One asparagine sits at the heart of this site, and three neighboring side chains of the binder reach it. It belongs to the target, a rubrerythrin diiron-binding domain-containing protein from Clostridia, and the binder is a minibinder of 76 residues. Every structure and every outcome described here is computed; none has been measured in an experiment.

Target sequence: MKSDFIDLHENYSLGLPYPKIEIAEKNPTYANLIKKSYAGTISELTAVSQYTYQGLVVKNAIGNILKKIAEVEMHHLEILGELIVALGENPDFSINKKDKKLNWTSKFICTCNSIKEMLLEDIKNEEEAIRQYRKTANLIDDENIIAILNRIILDEELHIKILTNLYEREMSK

Starting binder: MTKKEKELEELFQKLYELKSASVTIRYYKRNPDPDSKEFIKIYQEKYDAAFKIASKLFKKYLGKDLSDEIVENFFQ

The two are predicted to dock like this:
């Protein structure tokens, strides 16, 4: 079977710009909210790491797609890191939860055994990432930050469409 | 999770989406650039789709019709 579907998905990010960061003043509360999507359990760092791992272990066209998605997630990681810096906090790979610093850990990554399990887990994680971004945007009263988070969500919705199509093709085998 | 719990979670997620879309539309209207019209169209479509879902769930669980004013004030 040819990879005709893969050829139709040449873009893993929307061809529209990300809003420029326009932070006028420091805000540790906003920075800490954003850190959840930066380096939490469901986060851009987890997504980069998960997709990179999967792209290494899946030796076909699906693996190449997962590597391309990882590149988009790396760009999101950079955007969130720049936001955290602009808001006055260190972009280390940690979150603050109940006044405790919790470092990112490779335990957040699923090393699933099959392509079907990988794709299903990826879809669930993208859906949860979107829910988390929406909740974060609701807690922030800054139109620039909200627009940036919403722009990232557009890419995550595209990823869900790509991953869902791949999953459905795998389920039909 | 129960069906009620799943639908209430969906309602909150749609309300979050509605508010953030509304804020983002205003952002692009106040800060025009070459892509603002396309972004406004995208977020208006997302707002309208989410509003349809949220209205049904809002009526079902809160017994009231959802409005743009309720969306703007929901989290205040």
């Amino acid at each position: 079977m040819k990879s005709d579907f893969i050829d139709l998905h040449e873009n893993y990010s929307l061809g529209l710009p990300y809003p420029k960061i326009e932070i006028a003043e420091k805000n540790p509360t906003y920075a800490n909210l954003i850190k959840k999507s930066y380096a939490g359990t469901i986060s851009e760092l987890t997504a980069v790491s998960q997709y990179t791992y999967q792209g290494l272990v899946v030796k076909n066209a699906i693996g190449n797609i997962l590597k391309k998605i990882a590149e988009v997630e790396m760009h999101h990681l950079e955007i969130l890191g720049e936001l955290i810096v602009a808001l006055g906090e260190n972009p280390d790979f940690s979150i603050n939860k109940k006044d405790k610093k919790l470092n990112w850990t490779s335990k957040f990554i699923c090393t699933c055994n099959s392509i079907k399990e990988m794709l299903l887990e990826d879809i669930k994680n993208e859906e949860e990432a979107i829910r988390q971004y929406r909740k974060t945007a609701n807690l922030i009263d800054d139109e620039n930050i909200i627009a940036i988070l919403n722009r990232i969500i557009l890419d995550e919705e595209l990823h869900i469409k790509i991953l869902t199509n791949l999953y459905e093709r795998e389920m039909s085998k | 999770m129960t069906k009620k719990e799943k639908e209430l979670e969906e309602l909150f997620q749609k309300l979050y989406e509605l508010k953030s879309a509304s804020v983002t539309i205003r952002y692009y209207k106040r800060n025009p650039d070459p892509d603002s019209k396309e972004f406004i169209k995208i977020y208006q479509e997302k707002y309208d789709a989410a509003f349809k879902i949220a209205s049904k769930l809002f009526k079902k669980y809160l017994g009231k019709d959802l409005s743009d004013e309720i969306v703007e004030n929901f989290f205040q």

The asparagine is Asn150 of the target. In the starting model, binder Ser20 hydrogen-bonds to it through both backbone and side chain, Thr24 adds a hydrogen bond, and the side chain of Tyr43 bonds to its backbone. Around it, the target offers positive charge (Arg131, Arg134), negative charge (Glu143, Glu157), and nonpolar surface (Leu16, Pro17, Ile146, Ala147, Leu154). Binder helix 1 supplies contacts from Gln13 to Arg30, helix 2 from Asp35 to Lys46, and Phe75 touches target Asn138 from a terminal loop. Each design below is compared with its parent, the best design so far.

The first design carries Lys19→Arg, Tyr27→Asn and Tyr43→Phe. Were the binder to take on these substitutions, the predicted result would be a large loss of binding. In the parent, Tyr27 on helix 1 lies against target Glu143, Asn144 and Ala147 and hydrogen-bonds to Asn144; the variant has no reliably predicted placement. Asn is smaller and lacks the aromatic ring, which may contribute. The parent stays.

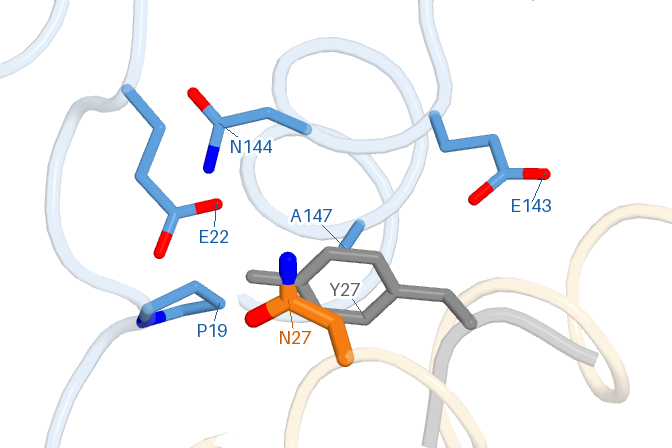
Binder Tyr27→Asn, with the old side chain in gray, the new one in orange, and target residues Pro19, Glu22, Glu143, Asn144 and Ala147 in blue. In every panel, a dashed line is a polar contact in that particular model; a bond that most other predictions lack is treated as absent in the text.

The next design combines Glu17→Ile, Tyr28→Phe and Phe75→Met. In this variant, the bond with the target is predicted to be weaker than in the parent. Glu17 makes a salt bridge with target Arg134; Ile17 still touches that arginine but, being nonpolar, offers its charge no partner, a likely part of the loss. Met75 also gives up the contact with Asn138, while position 28 only grazes Pro19 either way. The parent is kept.

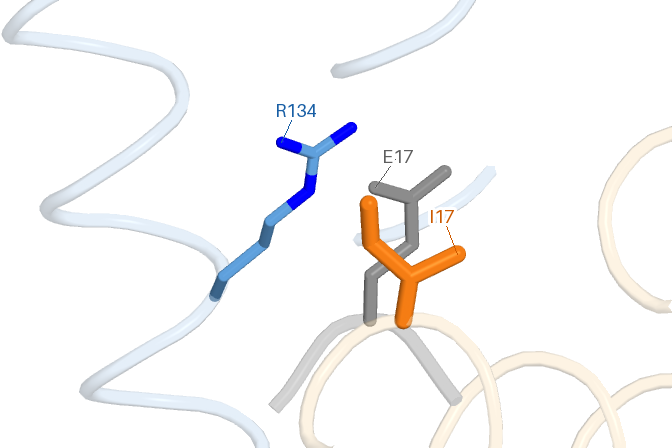
Binder Glu17→Ile beside target Arg134.

Ala21→Pro and Tyr43→Arg come together in another design. This variant vs. the parent, in predicted binding: a large advantage to the parent, which therefore remains. Ala21, on helix 1, makes only slight contact with target Asn150, whereas Tyr43, on helix 2, lies against Asn150 and Leu154. The variant's placement cannot be predicted with confidence. Proline tends to disrupt helices, so it may harm the binder's own shape.

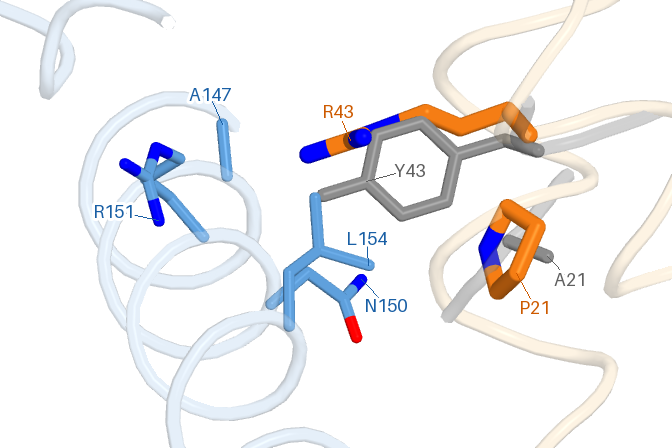
Binder Tyr43→Arg and Ala21→Pro, laid onto the parent's pose, near target Ala147, Asn150, Arg151 and Leu154.

The following design brings Ser20→Lys, Thr24→Ala and Lys46→Val. Its engagement with the target likely fades severely, and the parent stands. Ser20 and Thr24 both hydrogen-bond to target Asn150, while Lys46 pairs with Glu157. Ala24 has no side-chain polar group and Val46 no charge, so lost polar partners are a plausible cause. No trustworthy pose emerges to show what replaces them.

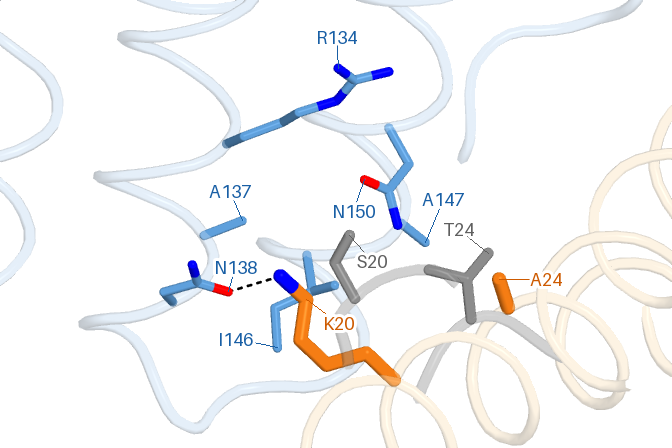
Binder Ser20→Lys and Thr24→Ala near target Arg134, Ala137, Asn138, Ile146, Ala147 and Asn150.

Tyr27→Ala, Arg30→Glu and Lys46→Tyr make up the next design. Were the binder to take them on, the expected result would be a large loss of binding. The predicted pose changes: Ala27 only brushes target Lys20 and Glu22, Glu30 finds no lasting contact, and Tyr46 moves against Leu16. In the parent, Arg30 pairs with target Glu143; a glutamate there would meet like charge, which probably disfavors the old arrangement. The parent is unchanged.

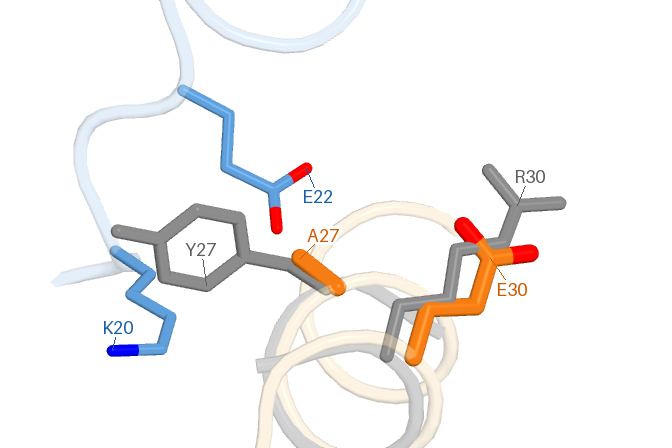
Binder Tyr27→Ala and Arg30→Glu, with the old binder laid onto the new pose, near target Lys20 and Glu22.

Another design has Tyr16→Met, Glu17→Ile and Val23→Ile, all on helix 1. In this variant, the bond with the target is predicted to be much weaker than in the parent, which is retained. Tyr16 spans target Arg134, Lys135 and Asn138, and Val23 touches Glu143 and Ile146. The variant's pose is uncertain, but Ile17 again offers Arg134 no polar partner, which may contribute.

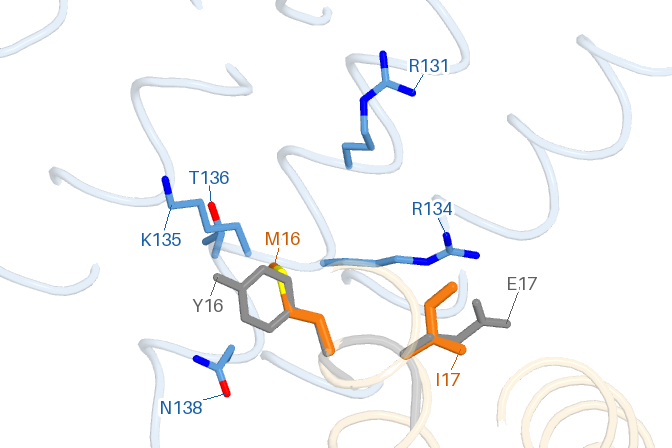
Binder Tyr16→Met and Glu17→Ile, laid onto the parent's pose, near target Arg131, Arg134, Lys135, Thr136 and Asn138.

The design that follows pairs Glu17→Thr with Val23→Ala. This variant vs. the parent, in predicted binding: advantage to the variant, which becomes the new parent. Thr17 exchanges the salt bridge with target Arg134 for a hydrogen bond, and the smaller Ala23 keeps Ile146 but loses Glu143. These changes alone do not explain a gain, and the two substitutions cannot be separated. Elsewhere in the new model, Tyr27 also reaches Pro19 and Glu22, and Arg26 pairs with Glu143.

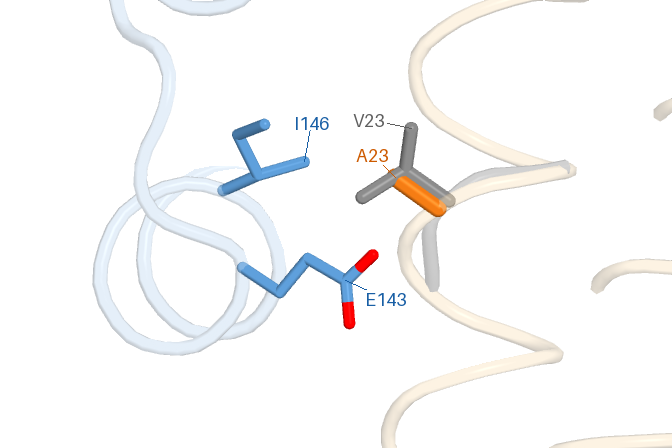
Binder Val23→Ala near target Glu143 and Ile146.

On this new parent, a design takes Tyr43→Gln and Lys46→Met, both on helix 2. Its engagement with the target likely fades severely, so the parent holds. Tyr43 touches target Asn150 and Leu154 and bonds to the backbone of Asn150; Lys46 lies against Leu154 and pairs with Glu157. Met46 has no charge to offer that glutamate, a probable handicap, though the variant's pose is unresolved.

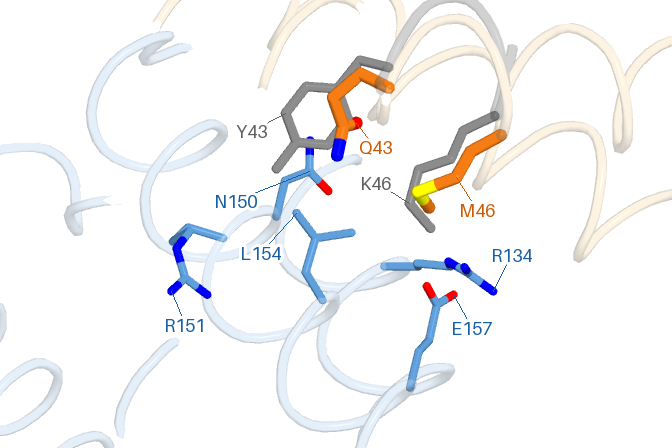
Binder Tyr43→Gln and Lys46→Met near target Arg134, Asn150, Arg151, Leu154 and Glu157.

Tyr27→Asn returns in the next design, now with Lys46→Ile. Were the binder to take on this pair, the predicted result would be a large loss of binding. Tyr27 now touches target Pro19, Glu143, Asn144 and Ala147 and hydrogen-bonds to Glu22 and Asn144. The smaller, nonaromatic Asn probably cannot cover so much surface, but Ile46 also lacks the charge that pairs with Glu157, and the model settles on no clear pose. The parent remains.

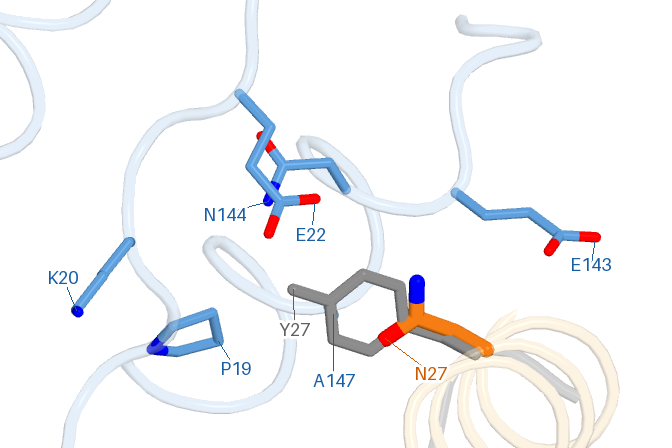
Binder Tyr27→Asn, laid onto the parent's pose, near target Pro19, Lys20, Glu22, Glu143, Asn144 and Ala147.

Tyr43→Phe, Lys56→Pro and Gln76→Asn form another design. In this variant, the bond with the target is predicted to be weaker than in the parent, which is kept. Phe43 still lies against target Asn150 and Leu154 but loses the hydrogen bond to the Asn150 backbone. Positions 56 and 76 have no lasting target contact before or after. A proline within helix 2 may nonetheless disturb the binder's fold, so the loss cannot be assigned to Phe43.

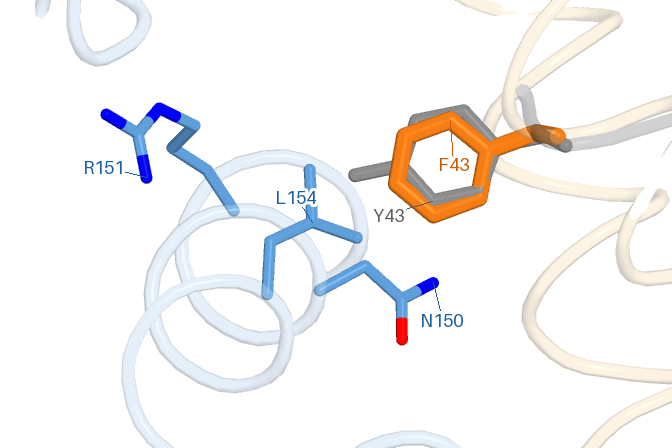
Binder Tyr43→Phe near target Asn150, Arg151 and Leu154.

A further design holds Ala21→Phe, Arg26→Lys and Lys46→Val. This variant vs. the parent, in predicted binding: a large advantage to the parent, which is carried on. Phe21 gains contact with target Asn150 and Leu154. Against that, Lys26 loses the salt bridge with Glu143, and Val46 loses the one with Glu157 and only skims Leu154. The added aromatic surface probably does not repay two lost charge pairs.

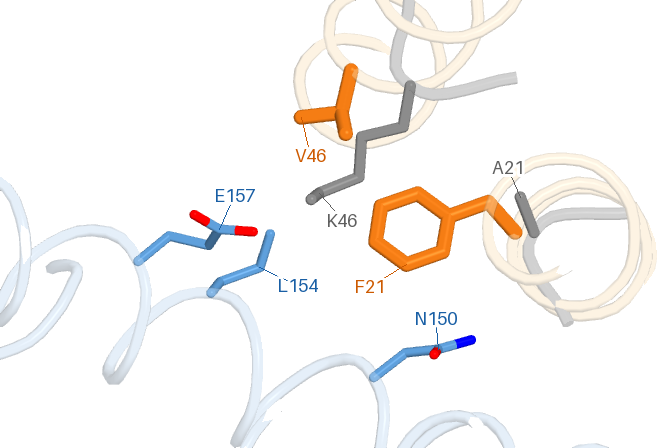
Binder Ala21→Phe and Lys46→Val near target Asn150, Leu154 and Glu157.

Next come Lys19→Ile, Glu38→Arg and Phe39→Asp. The variant's engagement with the target likely fades severely, leaving the parent in place. Phe39, on helix 2, rests against target Leu16, Pro17 and Arg151, with Glu38 beside Leu16. The new pose is not dependable. Asp39 is small and charged, a poor substitute for a ring against Leu16 and Pro17, and this may be part of the cause.

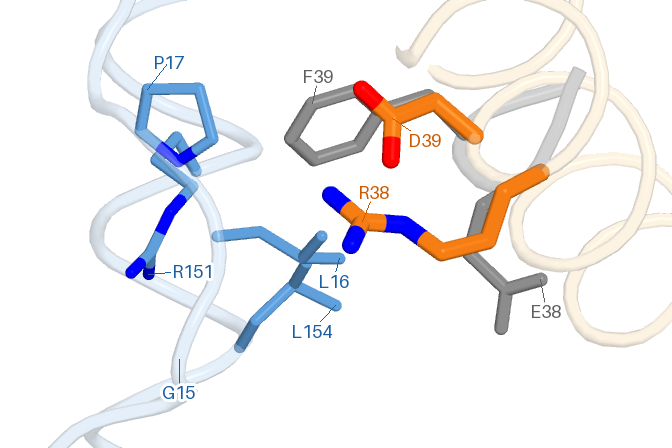
Binder Phe39→Asp and Glu38→Arg, laid onto the parent's pose, near target Gly15, Leu16, Pro17, Arg151 and Leu154.

Ser20→Thr, Tyr27→Lys and Tyr43→Gln are combined in the following design. Were the binder to take them on, the expected result would be a large loss of binding, and the parent is unchanged. Lys27 carries a charge opposite to that of target Glu22 and Glu143, yet it lacks the aromatic ring of Tyr27. Charge alone may not replace that ring, although Gln43 removes a second one and no firm pose is available.

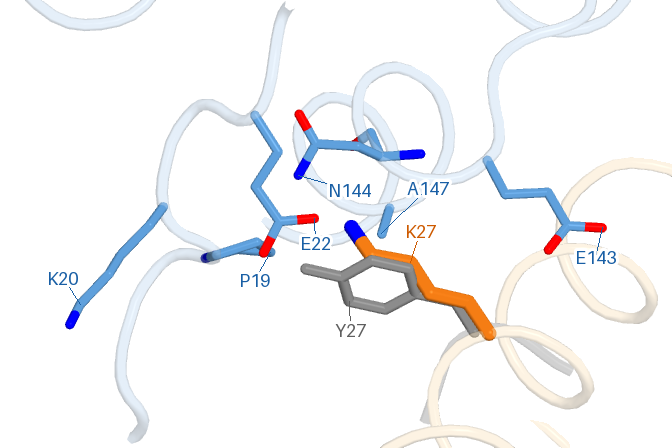
Binder Tyr27→Lys, laid onto the parent's pose, near target Pro19, Lys20, Glu22, Glu143, Asn144 and Ala147.

Another design contains Tyr16→Phe, Ser20→Val and Phe75→Leu. In this variant, the bond with the target is predicted to be much weaker than in the parent, which stays. Phe16 keeps the ring but not the hydroxyl, and Ser20 in this parent bonds to target Asn150 only through its backbone. Phe75 touches Asn138. With no reliable variant pose, the contacts do not explain so large a loss.

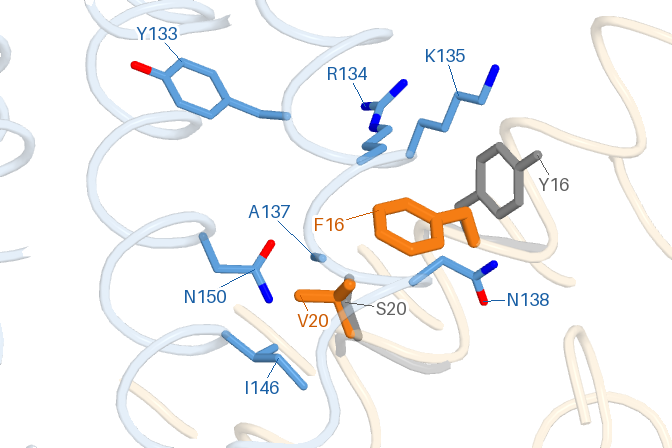
Binder Tyr16→Phe and Ser20→Val, laid onto the parent's pose, near target Tyr133, Arg134, Lys135, Ala137, Asn138, Ile146 and Asn150.

Arg26→Asp and Lys46→Asp make a design that reverses two charges. This variant vs. the parent, in predicted binding: a large advantage to the parent, which is retained. Asp26 loses target Glu143, and Asp46 lies near Glu157, where like charges should repel. The predicted pose shifts, and Tyr27 loses its contact with Pro19. Replacing attraction with repulsion is the likely reason.

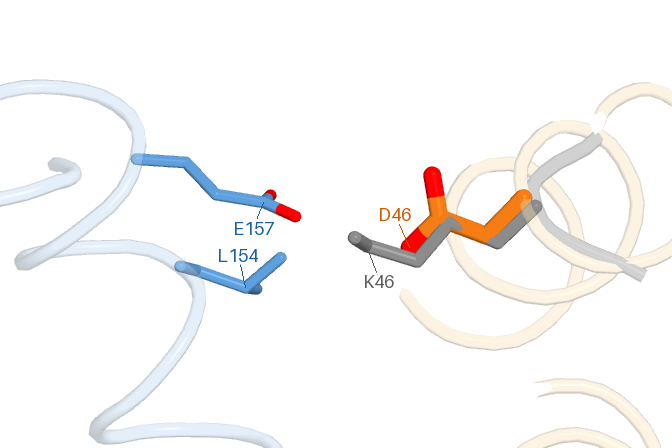
Binder Lys46→Asp near target Leu154 and Glu157.

Glu9→Asp, Thr17→Glu and Tyr43→Phe come together in one more design. Its engagement with the target likely intensifies, and it becomes the new parent. Asp9 forms a salt bridge with target Arg131, which Glu9 only grazed, and Glu17 restores the one with Arg134. Phe43 gives up its hydrogen bond but keeps Asn150 and Leu154, while Phe39 gains Leu154. The two new charge pairs plausibly help, though no single substitution can claim the gain.

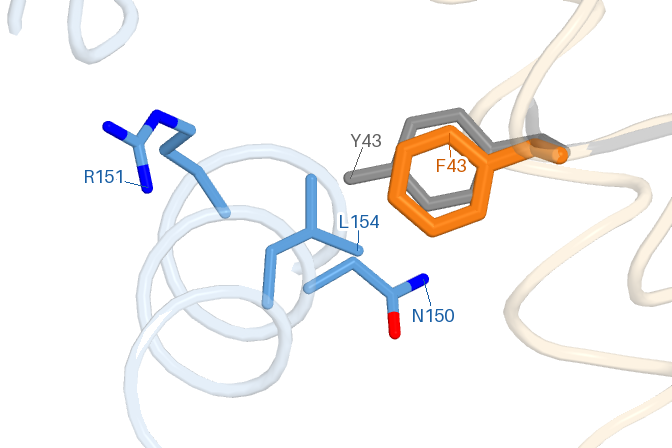
Binder Tyr43→Phe near target Asn150, Arg151 and Leu154.

This last design is the overall best, with far stronger predicted binding than the starting binder. It differs from the start by Glu9→Asp, Val23→Ala and Tyr43→Phe; position 17 is glutamate again.

Final binder: MTKKEKELDELFQKLYELKSASATIRYYKRNPDPDSKEFIKIFQEKYDAAFKIASKLFKKYLGKDLSDEIVENFFQ

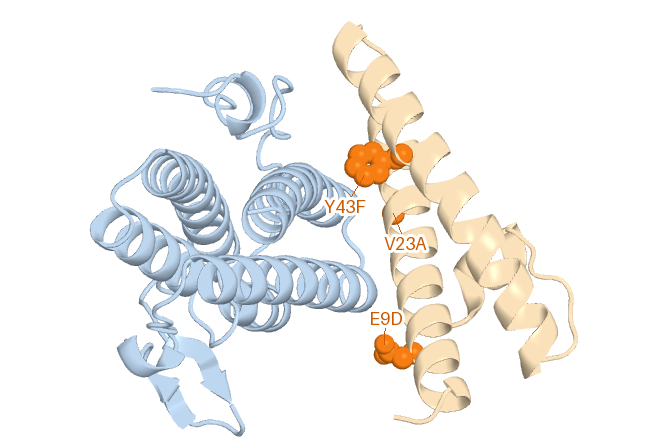
The whole final complex, with the target in pale blue, the binder in pale orange, and the side chains that differ from the start as orange spheres.

The predictions favor a binder that matches this target's charges and keeps its aromatic contacts. Acidic side chains at 9 and 17 suit target Arg131 and Arg134; threonine at 17 is also compatible with a gain, whereas isoleucine appears only in weaker designs. Arginine at 26 and 30 suits Glu143, and lysine at 46 suits Glu157 despite lying near Arg134. Every replacement tried at 46 falls in a much weaker design, always alongside other substitutions.

Tyrosine is the favored choice at 27, where asparagine, alanine and lysine all accompany large losses. An aromatic ring is favored at 43: phenylalanine can serve, but arginine and glutamine fare badly in combination. Phenylalanine at 39 suits the nonpolar loop, and small alanine at 23 is compatible with the best design. Ser20 and Thr24 are best kept for Asn150, and Tyr16 for its broad contact, though the evidence there comes only from combined substitutions. Prolines within the helices, and acidic residues facing Glu143 or Glu157, are best avoided.